Engineering an antibody Fv against a DUF1573 domain-containing protein

The surface covered by the binder in this study lay mostly on the β-strands of a DUF1573 domain-containing protein from Cytophagales, where charged and polar side chains mingled with hydrophobic ones. All structures and binding effects were computed rather than measured.

Target sequence: MKKLILIFAMAFTAFAVQAQNETEKATTEKEEVKGPVITFDETEKDFGEITQGTKVEHTFKFTNTGTEVLRISNVAATCGCTVPKWPKEPVAPGKTGEIKVSFNSAGKMGKQRSVVRIYSNASEPIEKVTLISNVTKSGK

Starting Fv: VH: QVQLVQSGAEVKKPGASVKVSCKASGYTFTKYSINWVRQAPGQGLEWMGEINPKSGNAYYDEKFQGRVTMTRDTSISTAYMELSRLRSDDTAVYYCARPQSPNFFDLAYWGQGTTVTVSS VL: DIQMTQSPSFLSASVGDRVTITCRASQSIFDWLAWYQQKPEKAPKRLIYKASTLQSGVPSRFSGSGSGTEFTLTISSLQPEDFATYYCQQGFNEPLTFGQGTKLEIK

Co-folded model of the target and the binder:
Amino acid sequence: MKKLILIFAMAFTAFAVQAQNETEKATTEKEEVKGPVITFDETEKDFGEITQGTKVEHTFKFTNTGTEVLRISNVAATCGCTVPKWPKEPVAPGKTGEIKVSFNSAGKMGKQRSVVRIYSNASEPIEKVTLISNVTKSGK
Amino acid sequence: QVQLVQSGAEVKKPGASVKVSCKASGYTFTKYSINWVRQAPGQGLEWMGEINPKSGNAYYDEKFQGRVTMTRDTSISTAYMELSRLRSDDTAVYYCARPQSPNFFDLAYWGQGTTVTVSS
Amino acid sequence: DIQMTQSPSFLSASVGDRVTITCRASQSIFDWLAWYQQKPEKAPKRLIYKASTLQSGVPSRFSGSGSGTEFTLTISSLQPEDFATYYCQQGFNEPLTFGQGTKLEIK
């Protein structure tokens, strides 16, 4: 009635629930956000000073912290950026994905800021990440 | 509710600096950019720049590059804009503003404004 | 930089009139356009975002339309409290830029 069998049933549920309690508290907070949710580890990448003509790239990692399957329908970038790789397959709740972005500094000078927009069925349907650099010529 | 409260009016002489504060409340300060917009008397709105409060990274309009510094103190949910080498044409109302979501540039929430007067 | 041009700069109209304010972008901004109302000595108030989405609490007589480079704010039946200056703003890319404003006077 109270002791080991109930404690073991509660302990198995509590071990899964203890690890899951901390995960459930995070999951409970995520469960308040209905639908798919994109949560990036970082939303900005600063390459610092780069020499004109350099091509730089970065991978933005995200987790679907929502309660439903995430489908990315498009990823679009402003001038000078390309998005060679993004998840074409659905991303289940709790699973991760990557957005790989490159920036070509040819023909650019000075401070650059490039916006990449991620379109999806998420509760926030348009997400944004940013690439930052300062493009200089060698010897300037 | 989301609220942005700015420091009081300032009178400065040419060549001085001014630092305007913007205290945020009602939301997680580090999740949204703080933008600074100014408006000279009888003139339109002019975006000056933004700061990401999580990273502290700022991005400025070229017009202000070299004279403006945007900072924040996350422990008190406060953003700052400092403008140096003031000129009479820097006389304006300075606003802080926040987008509706981290993904938008549209400015949904505005501070009350801080009047800065630069006179000799 | 993306330049935003509003027209007209001044508009005088009577209560009940339908008024239209136009905003043009120097390049496509898709639907990343917001409209603001500013009354004297007050901060701007966002009316519309994403070109046509009405901000909650804004009267339904306000509407926005357009995409690409040309956008319109319409007030279907002008009210006395609509006396203000109106600004468009592109949110496509930084630096963020505003139209020069349209001052609406009530006859």
């Amino acid at each position: 009635m109270k002791k080991l069998i109930l404690i073991f049933a509660m302990a198995f549920t509590a071990f899964a629930v203890q690890a899951q309690n901390e995960t459930e508290k995070a999951t409970t907070e995520k469960e308040e956000v209905k639908g798919p949710v994109i949560t990036f580890d970082e939303t900005e990448k600063d390459f610092g000073e780069i020499t004109q003509g350099t091509k730089v790239e970065h991978t933005f990692k995200f987790t679907n912290t929502g309660t439903e399957v995430l489908r990315i329908s498009n990823v679009a970038a402003t001038c000078g950026c390309t998005v060679p790789k993004w998840p074409k397959e659905p991303v289940a709740p709790g699973k991760t994905g990557e957005i790989k972005v490159s920036f070509n500094s040819a023909g650019k000078m000075g401070k650059q800021r490039s916006v990449v927009r991620i379109y999806s069925n998420a509760s926030e349907p348009i997400e944004k990440v940013t690439l930052i650099s300062n493009v200089t010529k060698s010897g300037k | 509710q989301v609220q942005l409260v700015q420091s009081g009016a300032e009178v400065k002489k040419p060549g001085a600096s001014v630092k305007v504060s913007c205290k945020a409340s009602g939301y997680t300060f580090t999740k949204y950019s703080i933008n600074w917009v100014r408006q000279a008397p009888g003139q339109g709105l002019e975006w000056m720049g933004e700061i990401n409060p999580k990273s502290g990274n700022a991005y400025y309009d070229e017009k202000f590059q070299g004279r403006v510094t945007m900072t924040r103190d996350t422990s008190i949910s406060t953003a700052y804009m400092e403008l140096s080498r003031l000129r009479s044409d820097d006389t304006a109302v300075y606003y802080c503003a926040r987008p509706q979501s981290p993904n938008f540039f549209d400015l949904a929430y505005w501070g009350q404004g801080t009047t800065v007067t630069v006179s000799s | 930089d993306i330049q935003m041009t509003q027209s007209p700069s001044f508009l005088s109209a009577s209560v009940g009139d339908r008024v239209t304010i136009t905003c043009r972008a120097s390049q496509s901004i898709f639907d990343w356009l917001a409209w603001y109302q500013q009354k004297p000595e007050k901060a701007p108030k966002r009316l519309i975002y994403k070109a046509s989405t009405l901000q909650s609490g804004v009267p339904s007589r306000f509407s926005g339309s357009g995409s690409g480079t040309e956008f319109t704010l319409t007030i279907s039946s002008l009210q006395p409290e609509d006396f203000a200056t109106y600004y468009c703003q592109q949110g496509f890319n930084e630096p963020l830029t505003f139209g020069q404003g349209t001052k609406l006077e009530i006859k």

HC and LC denote the binder's heavy and light chains, each numbered sequentially rather than by an antibody scheme. Every mutant was made from, and compared with, the best design so far, called the working design. Initially this was the starting Fv, which could not be placed reliably on the target.

1. The HC N52K and LC G91Y substitutions reduced predicted affinity for the target. They put a long cation in CDR-H2 and a bulky ring in CDR-L3. Neither parent nor mutant had a dependable pose, so no contact could explain the decline, and both mutations were dropped.

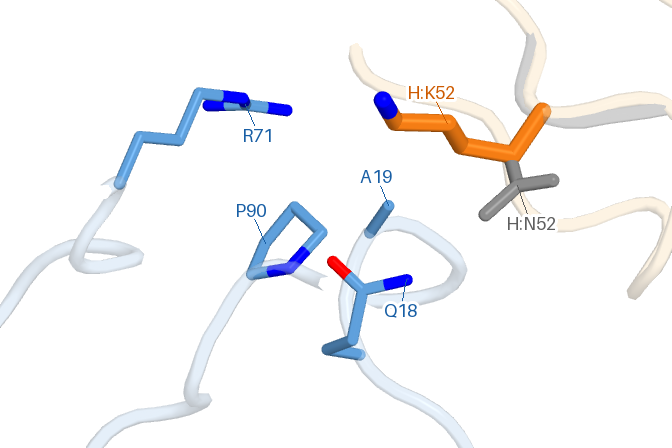
HC N52K is shown near target Gln18, Ala19, Arg71 and Pro90, with the old side chain overlaid in gray, the new one in orange and target residues in blue. Throughout, dashed lines are the polar contacts of just the one model drawn; only those that persist from model to model count as bonds in the text.

2. LC F92L and N93Y: predicted binding deteriorated versus the working design. CDR-L3 lost an aromatic ring at one position and gained one at the next. The binding geometry remained unresolved, and the pair was discarded.

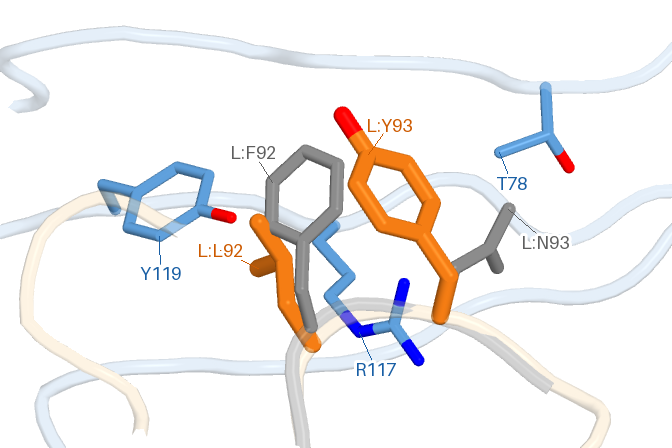
LC F92L and N93Y are shown with target Thr78, Arg117 and Tyr119.

3. With the working design as the baseline, LC K50G, G91D and E94Q lowered modelled affinity. They removed a positive charge from CDR-L2 and relocated a negative one within CDR-L3. No credible interface emerged, and none was kept.

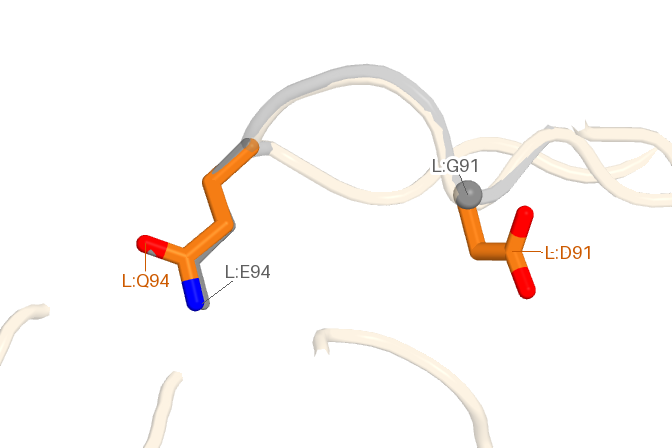
LC E94Q and G91D are shown with no target residue near enough to draw.

4. The HC N52K, HC F104D and LC E94Y substitutions reduced expected affinity. Two neutral HC side chains became charged, while a CDR-L3 acid became aromatic. Placement was still too uncertain to suggest a cause, and the working design stood.

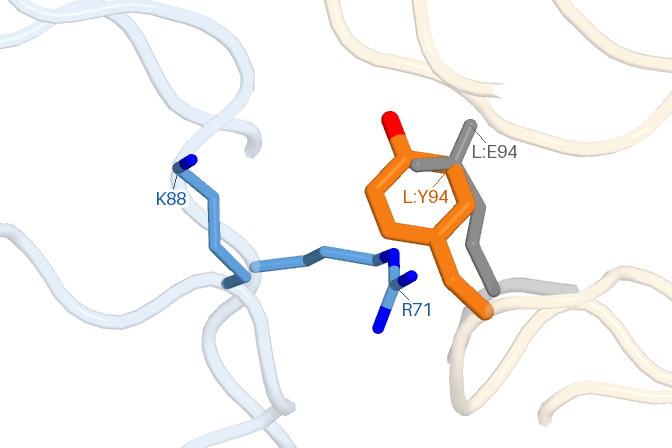
LC E94Y is shown with target Arg71 and Lys88.

5. HC K54Y with LC W32I and E94Y: computed binding weakened versus the working design. Tyrosines replaced two charged residues, and a branched aliphatic side chain replaced the CDR-L1 indole. This mutant also lacked trustworthy contacts and was set aside.

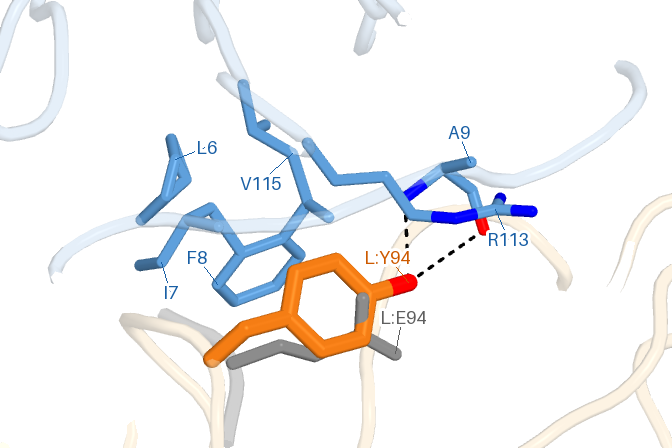
LC E94Y is shown with target residues including Phe8, Arg113 and Val115.

6. Relative to the working design, LC W32F and N93D greatly raised predicted affinity. A defined pose appeared for the first time. LC Phe32 in CDR-L1 rested against target Arg117, Tyr119 and Ile126, while LC Asp93 in CDR-L3 met target Thr78. A phenyl ring may have fitted this patch better than the larger indole while offering a flat face that isoleucine lacked, although neither mutation was tested alone. Both entered the working design.

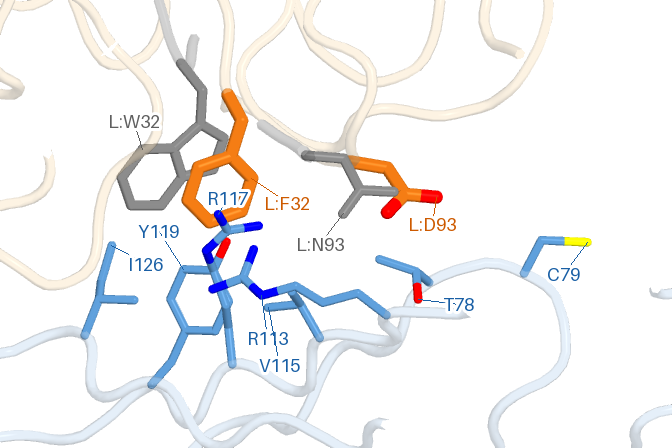
LC W32F and N93D are shown with target residues including Thr78, Arg117, Tyr119 and Ile126.

7. The HC S101Y, LC F30V and LC D93Y substitutions sharply reduced modelled affinity. HC Ser101 had only grazed target Glu124, while LC Phe30 and Asp93 had lain against target Ala76 and Thr78, respectively. The mutant could no longer be placed reliably. The tyrosines may have crowded their sites, or valine may have been too short to replace the ring. All three were rejected.

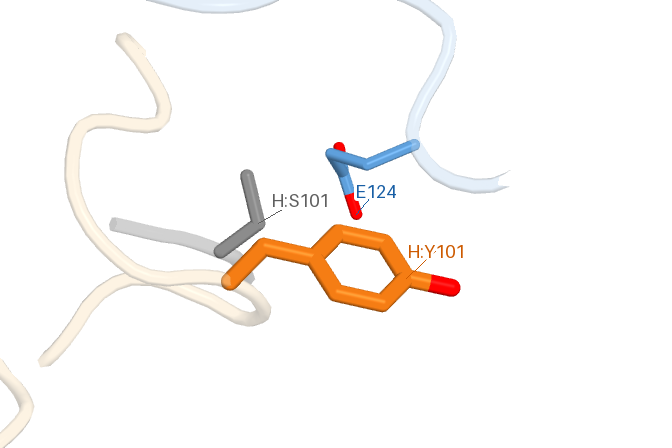
HC S101Y is shown with target Glu124.

8. LC G91E and F92Q: predicted binding deteriorated severely versus the working design. Both original CDR-L3 residues had made backbone hydrogen bonds to target Arg117, and LC Phe92 had also touched target Thr78. Such bonds depend on loop shape, which adding a side chain to glycine or removing a neighboring ring could have disturbed. The pose became uncertain, and the pair was dropped.

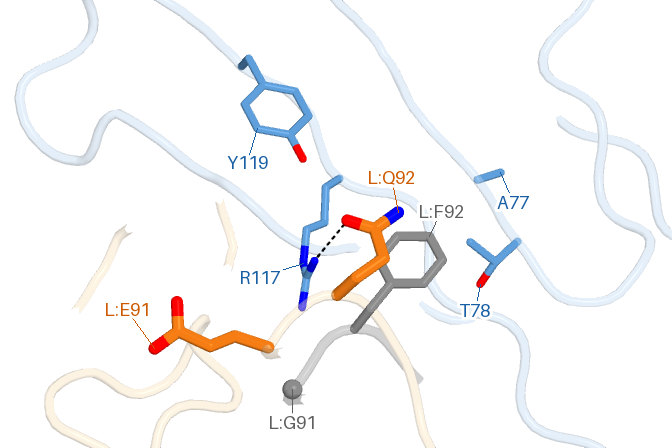
LC F92Q and G91E are shown with target Ala77, Thr78, Arg117 and Tyr119.

9. Against the same baseline, HC Y59Q, HC N103H and LC F32M greatly lowered expected affinity. HC Tyr59 in CDR-H2 had leaned on target Lys111 and Arg113. HC Asn103 in CDR-H3 had nestled against target Ile126, Glu127 and Lys128, hydrogen bonding to the backbone of the first and last, and through its own backbone to target Arg117. Disturbing this network, or losing the rings at HC 59 and LC 32, could explain why no clear pose remained. None was retained.

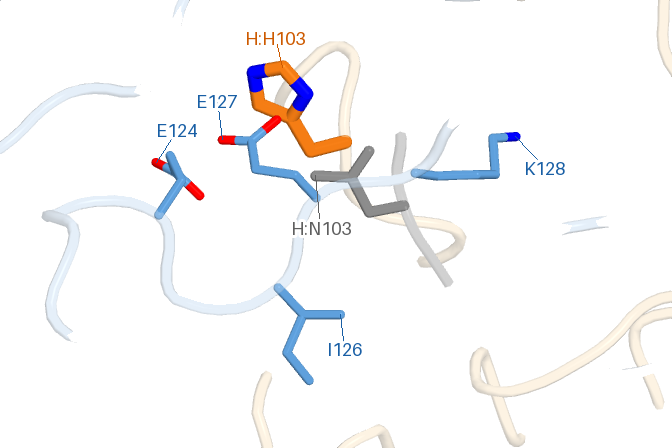
HC N103H is shown with target Glu124, Ile126, Glu127 and Lys128.

10. The HC N103D, LC D31E and LC G91D substitutions strongly reduced computed affinity. Aspartate resembles asparagine in shape but lacks its hydrogen-bond donor, and at HC 103 it would have brought negative charge near target Glu127. The other mutations may have upset the hydrogen bonds from LC Asp31 to target Tyr119 and from LC Gly91 to target Arg117. With no reliable pose, these explanations stayed tentative, and the mutant was discarded.

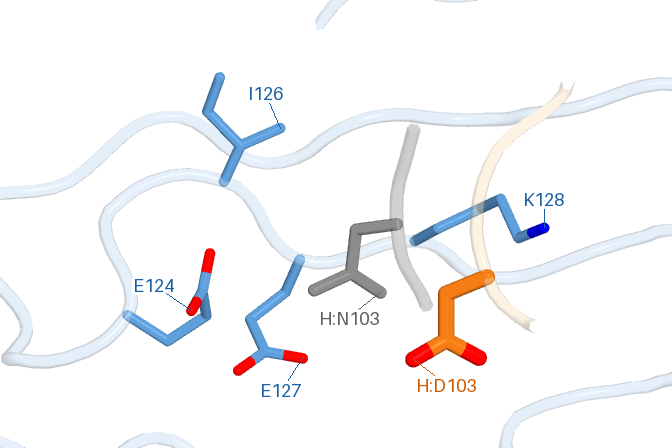
HC N103D is shown with target Glu124, Ile126, Glu127 and Lys128.

11. LC F92V and E94Q: predicted binding fell steeply versus the working design. Valine removed the ring beside target Thr78, and glutamine neutralized an acid that had formed a salt bridge with target Arg113. Either change might have contributed, but the new interface was too ill-defined to tell. The working design was unchanged.

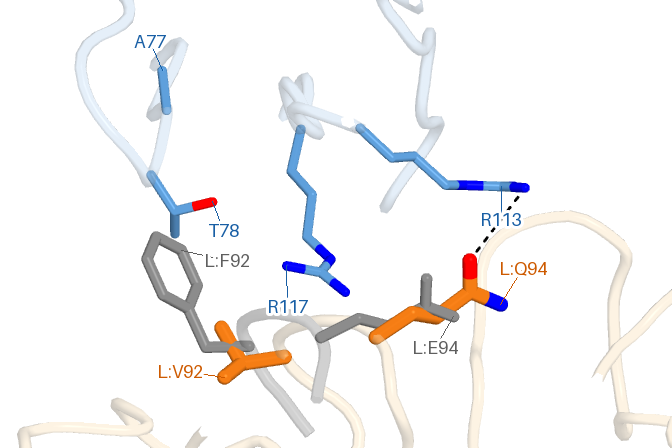
LC F92V and E94Q are shown with target Ala77, Thr78, Arg113 and Arg117.

12. Compared with the working design, HC E50W and F104M greatly lowered modelled affinity. HC Glu50 in CDR-H2 had formed another salt bridge with target Arg113, and HC Phe104 in CDR-H3 had contacted target Ile126. A bulky, neutral indole could not preserve the ion pair, and methionine may have packed less well than the ring. No dependable pose survived, and both were rejected.

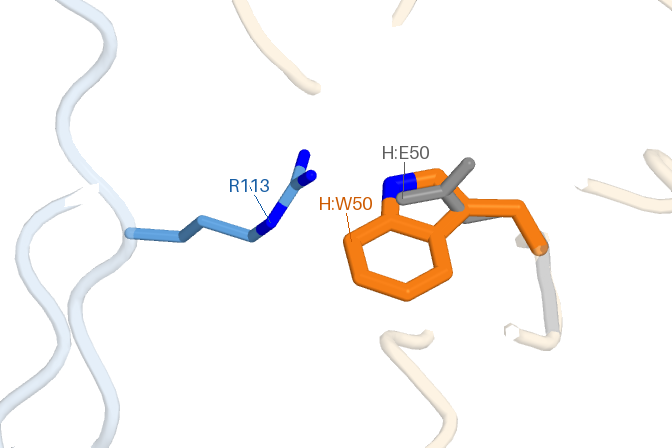
HC E50W is shown with target Arg113.

13. The HC F105M, LC F92W and LC E94T substitutions greatly enhanced predicted affinity. In CDR-H3, HC Phe105 had pressed against target Arg113 and Val115, whereas methionine lightly brushed these residues, Arg117 and Lys128. LC Trp92 kept the contact with target Thr78 and the backbone bond to Arg117, and now also packed against that arginine. LC Thr94 lay against target Arg113 in place of the salt bridge, which was therefore dispensable in this combination. The pose shifted, so that HC Ser55 and Asn57 gained hydrogen bonds to target Glu44, and HC Asn57 reached target Ile132. In exchange, target Lys128 lost a backbone hydrogen bond from HC Pro102 and packing from HC Asn103, and LC Phe32 left target Tyr119. The broader ring and flexible methionine may have allowed better seating, but no single mutation could be credited. All three were carried forward.

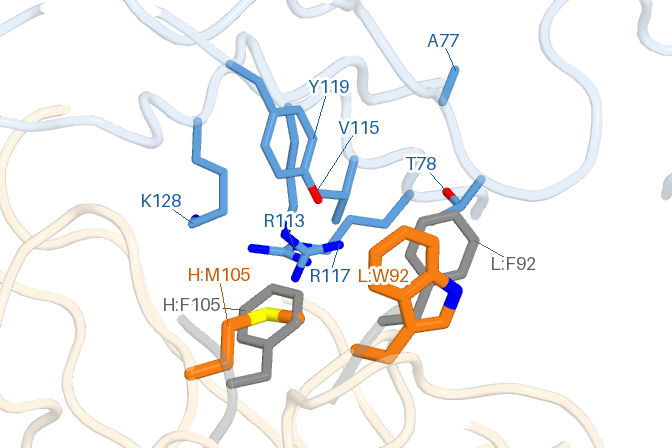
LC F92W and HC F105M are shown with target residues including Thr78, Arg113, Val115, Arg117 and Lys128.

14. HC S33D and L107F: predicted binding improved over the working design. Neither original residue had touched the target consistently. HC Asp33 in CDR-H1 now formed a salt bridge with target Arg113, while HC Phe107 in CDR-H3 still made no steady contact. Elsewhere, HC Glu50 gained packing against target Arg113, HC Asn57 hydrogen bonded to target Asp46, and HC Asn103 regained its packing against target Lys128. The new ion pair was the likelier cause, though an indirect effect of HC Phe107 could not be excluded. Both were kept.

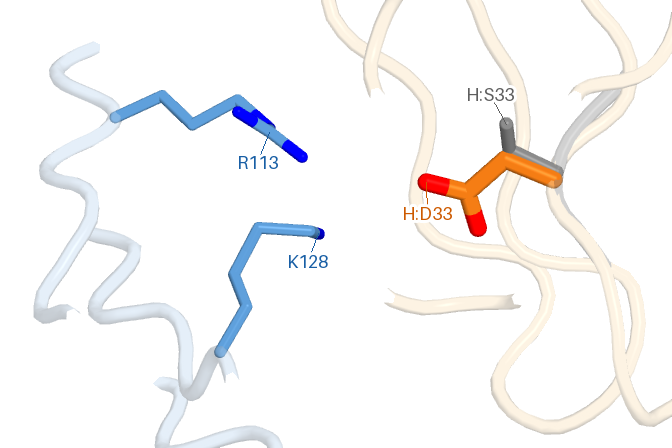
HC S33D is shown with target Arg113 and Lys128.

Mutant 14 was the best design overall, with far better predicted binding than the starting Fv. It carried HC S33D, F105M and L107F together with LC W32F, F92W, N93D and E94T.

Final Fv: VH: QVQLVQSGAEVKKPGASVKVSCKASGYTFTKYDINWVRQAPGQGLEWMGEINPKSGNAYYDEKFQGRVTMTRDTSISTAYMELSRLRSDDTAVYYCARPQSPNFMDFAYWGQGTTVTVSS VL: DIQMTQSPSFLSASVGDRVTITCRASQSIFDFLAWYQQKPEKAPKRLIYKASTLQSGVPSRFSGSGSGTEFTLTISSLQPEDFATYYCQQGWDTPLTFGQGTKLEIK

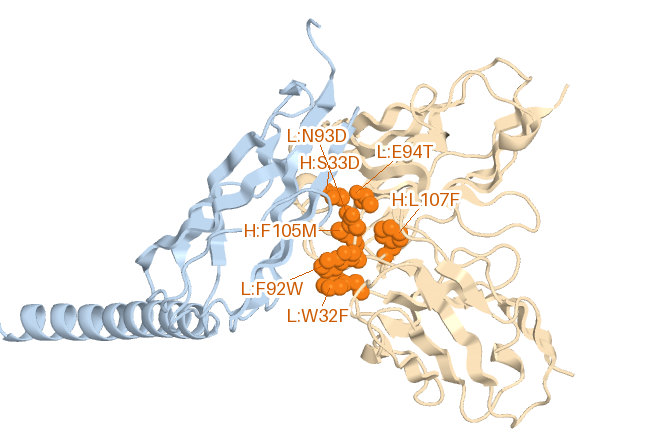
The final complex is shown with the target in pale blue, the binder in pale orange and side chains that differ from the start as orange spheres.

The predictions favored a binder organized around two target arginines. Target Arg113 was served by acids at HC 33 and 50, with HC Tyr59 and LC Thr94 packed alongside. Target Arg117 was served by aromatic residues, LC Phe32 and Trp92, and by backbone hydrogen bonds from LC Gly91 and Trp92. Around these centers, the small polar HC residues Asn52, Ser55 and Asn57 bonded to target Glu44, the last also reaching Asp46. The amide of HC Asn103 engaged the backbone of target Lys128, flexible HC Met105 lay against target Val115 and Lys128, and compact LC Asp93 met target Thr78.

The predictions disfavored mutants with bulky or acidic residues at LC 91, nonaromatic residues at LC 32 or 92, tyrosine at LC 93, tryptophan at HC 50, lysine at HC 52, or histidine or aspartate at HC 103. Because every mutant combined several mutations, these preferences were inferred from groups of changes rather than established one position at a time.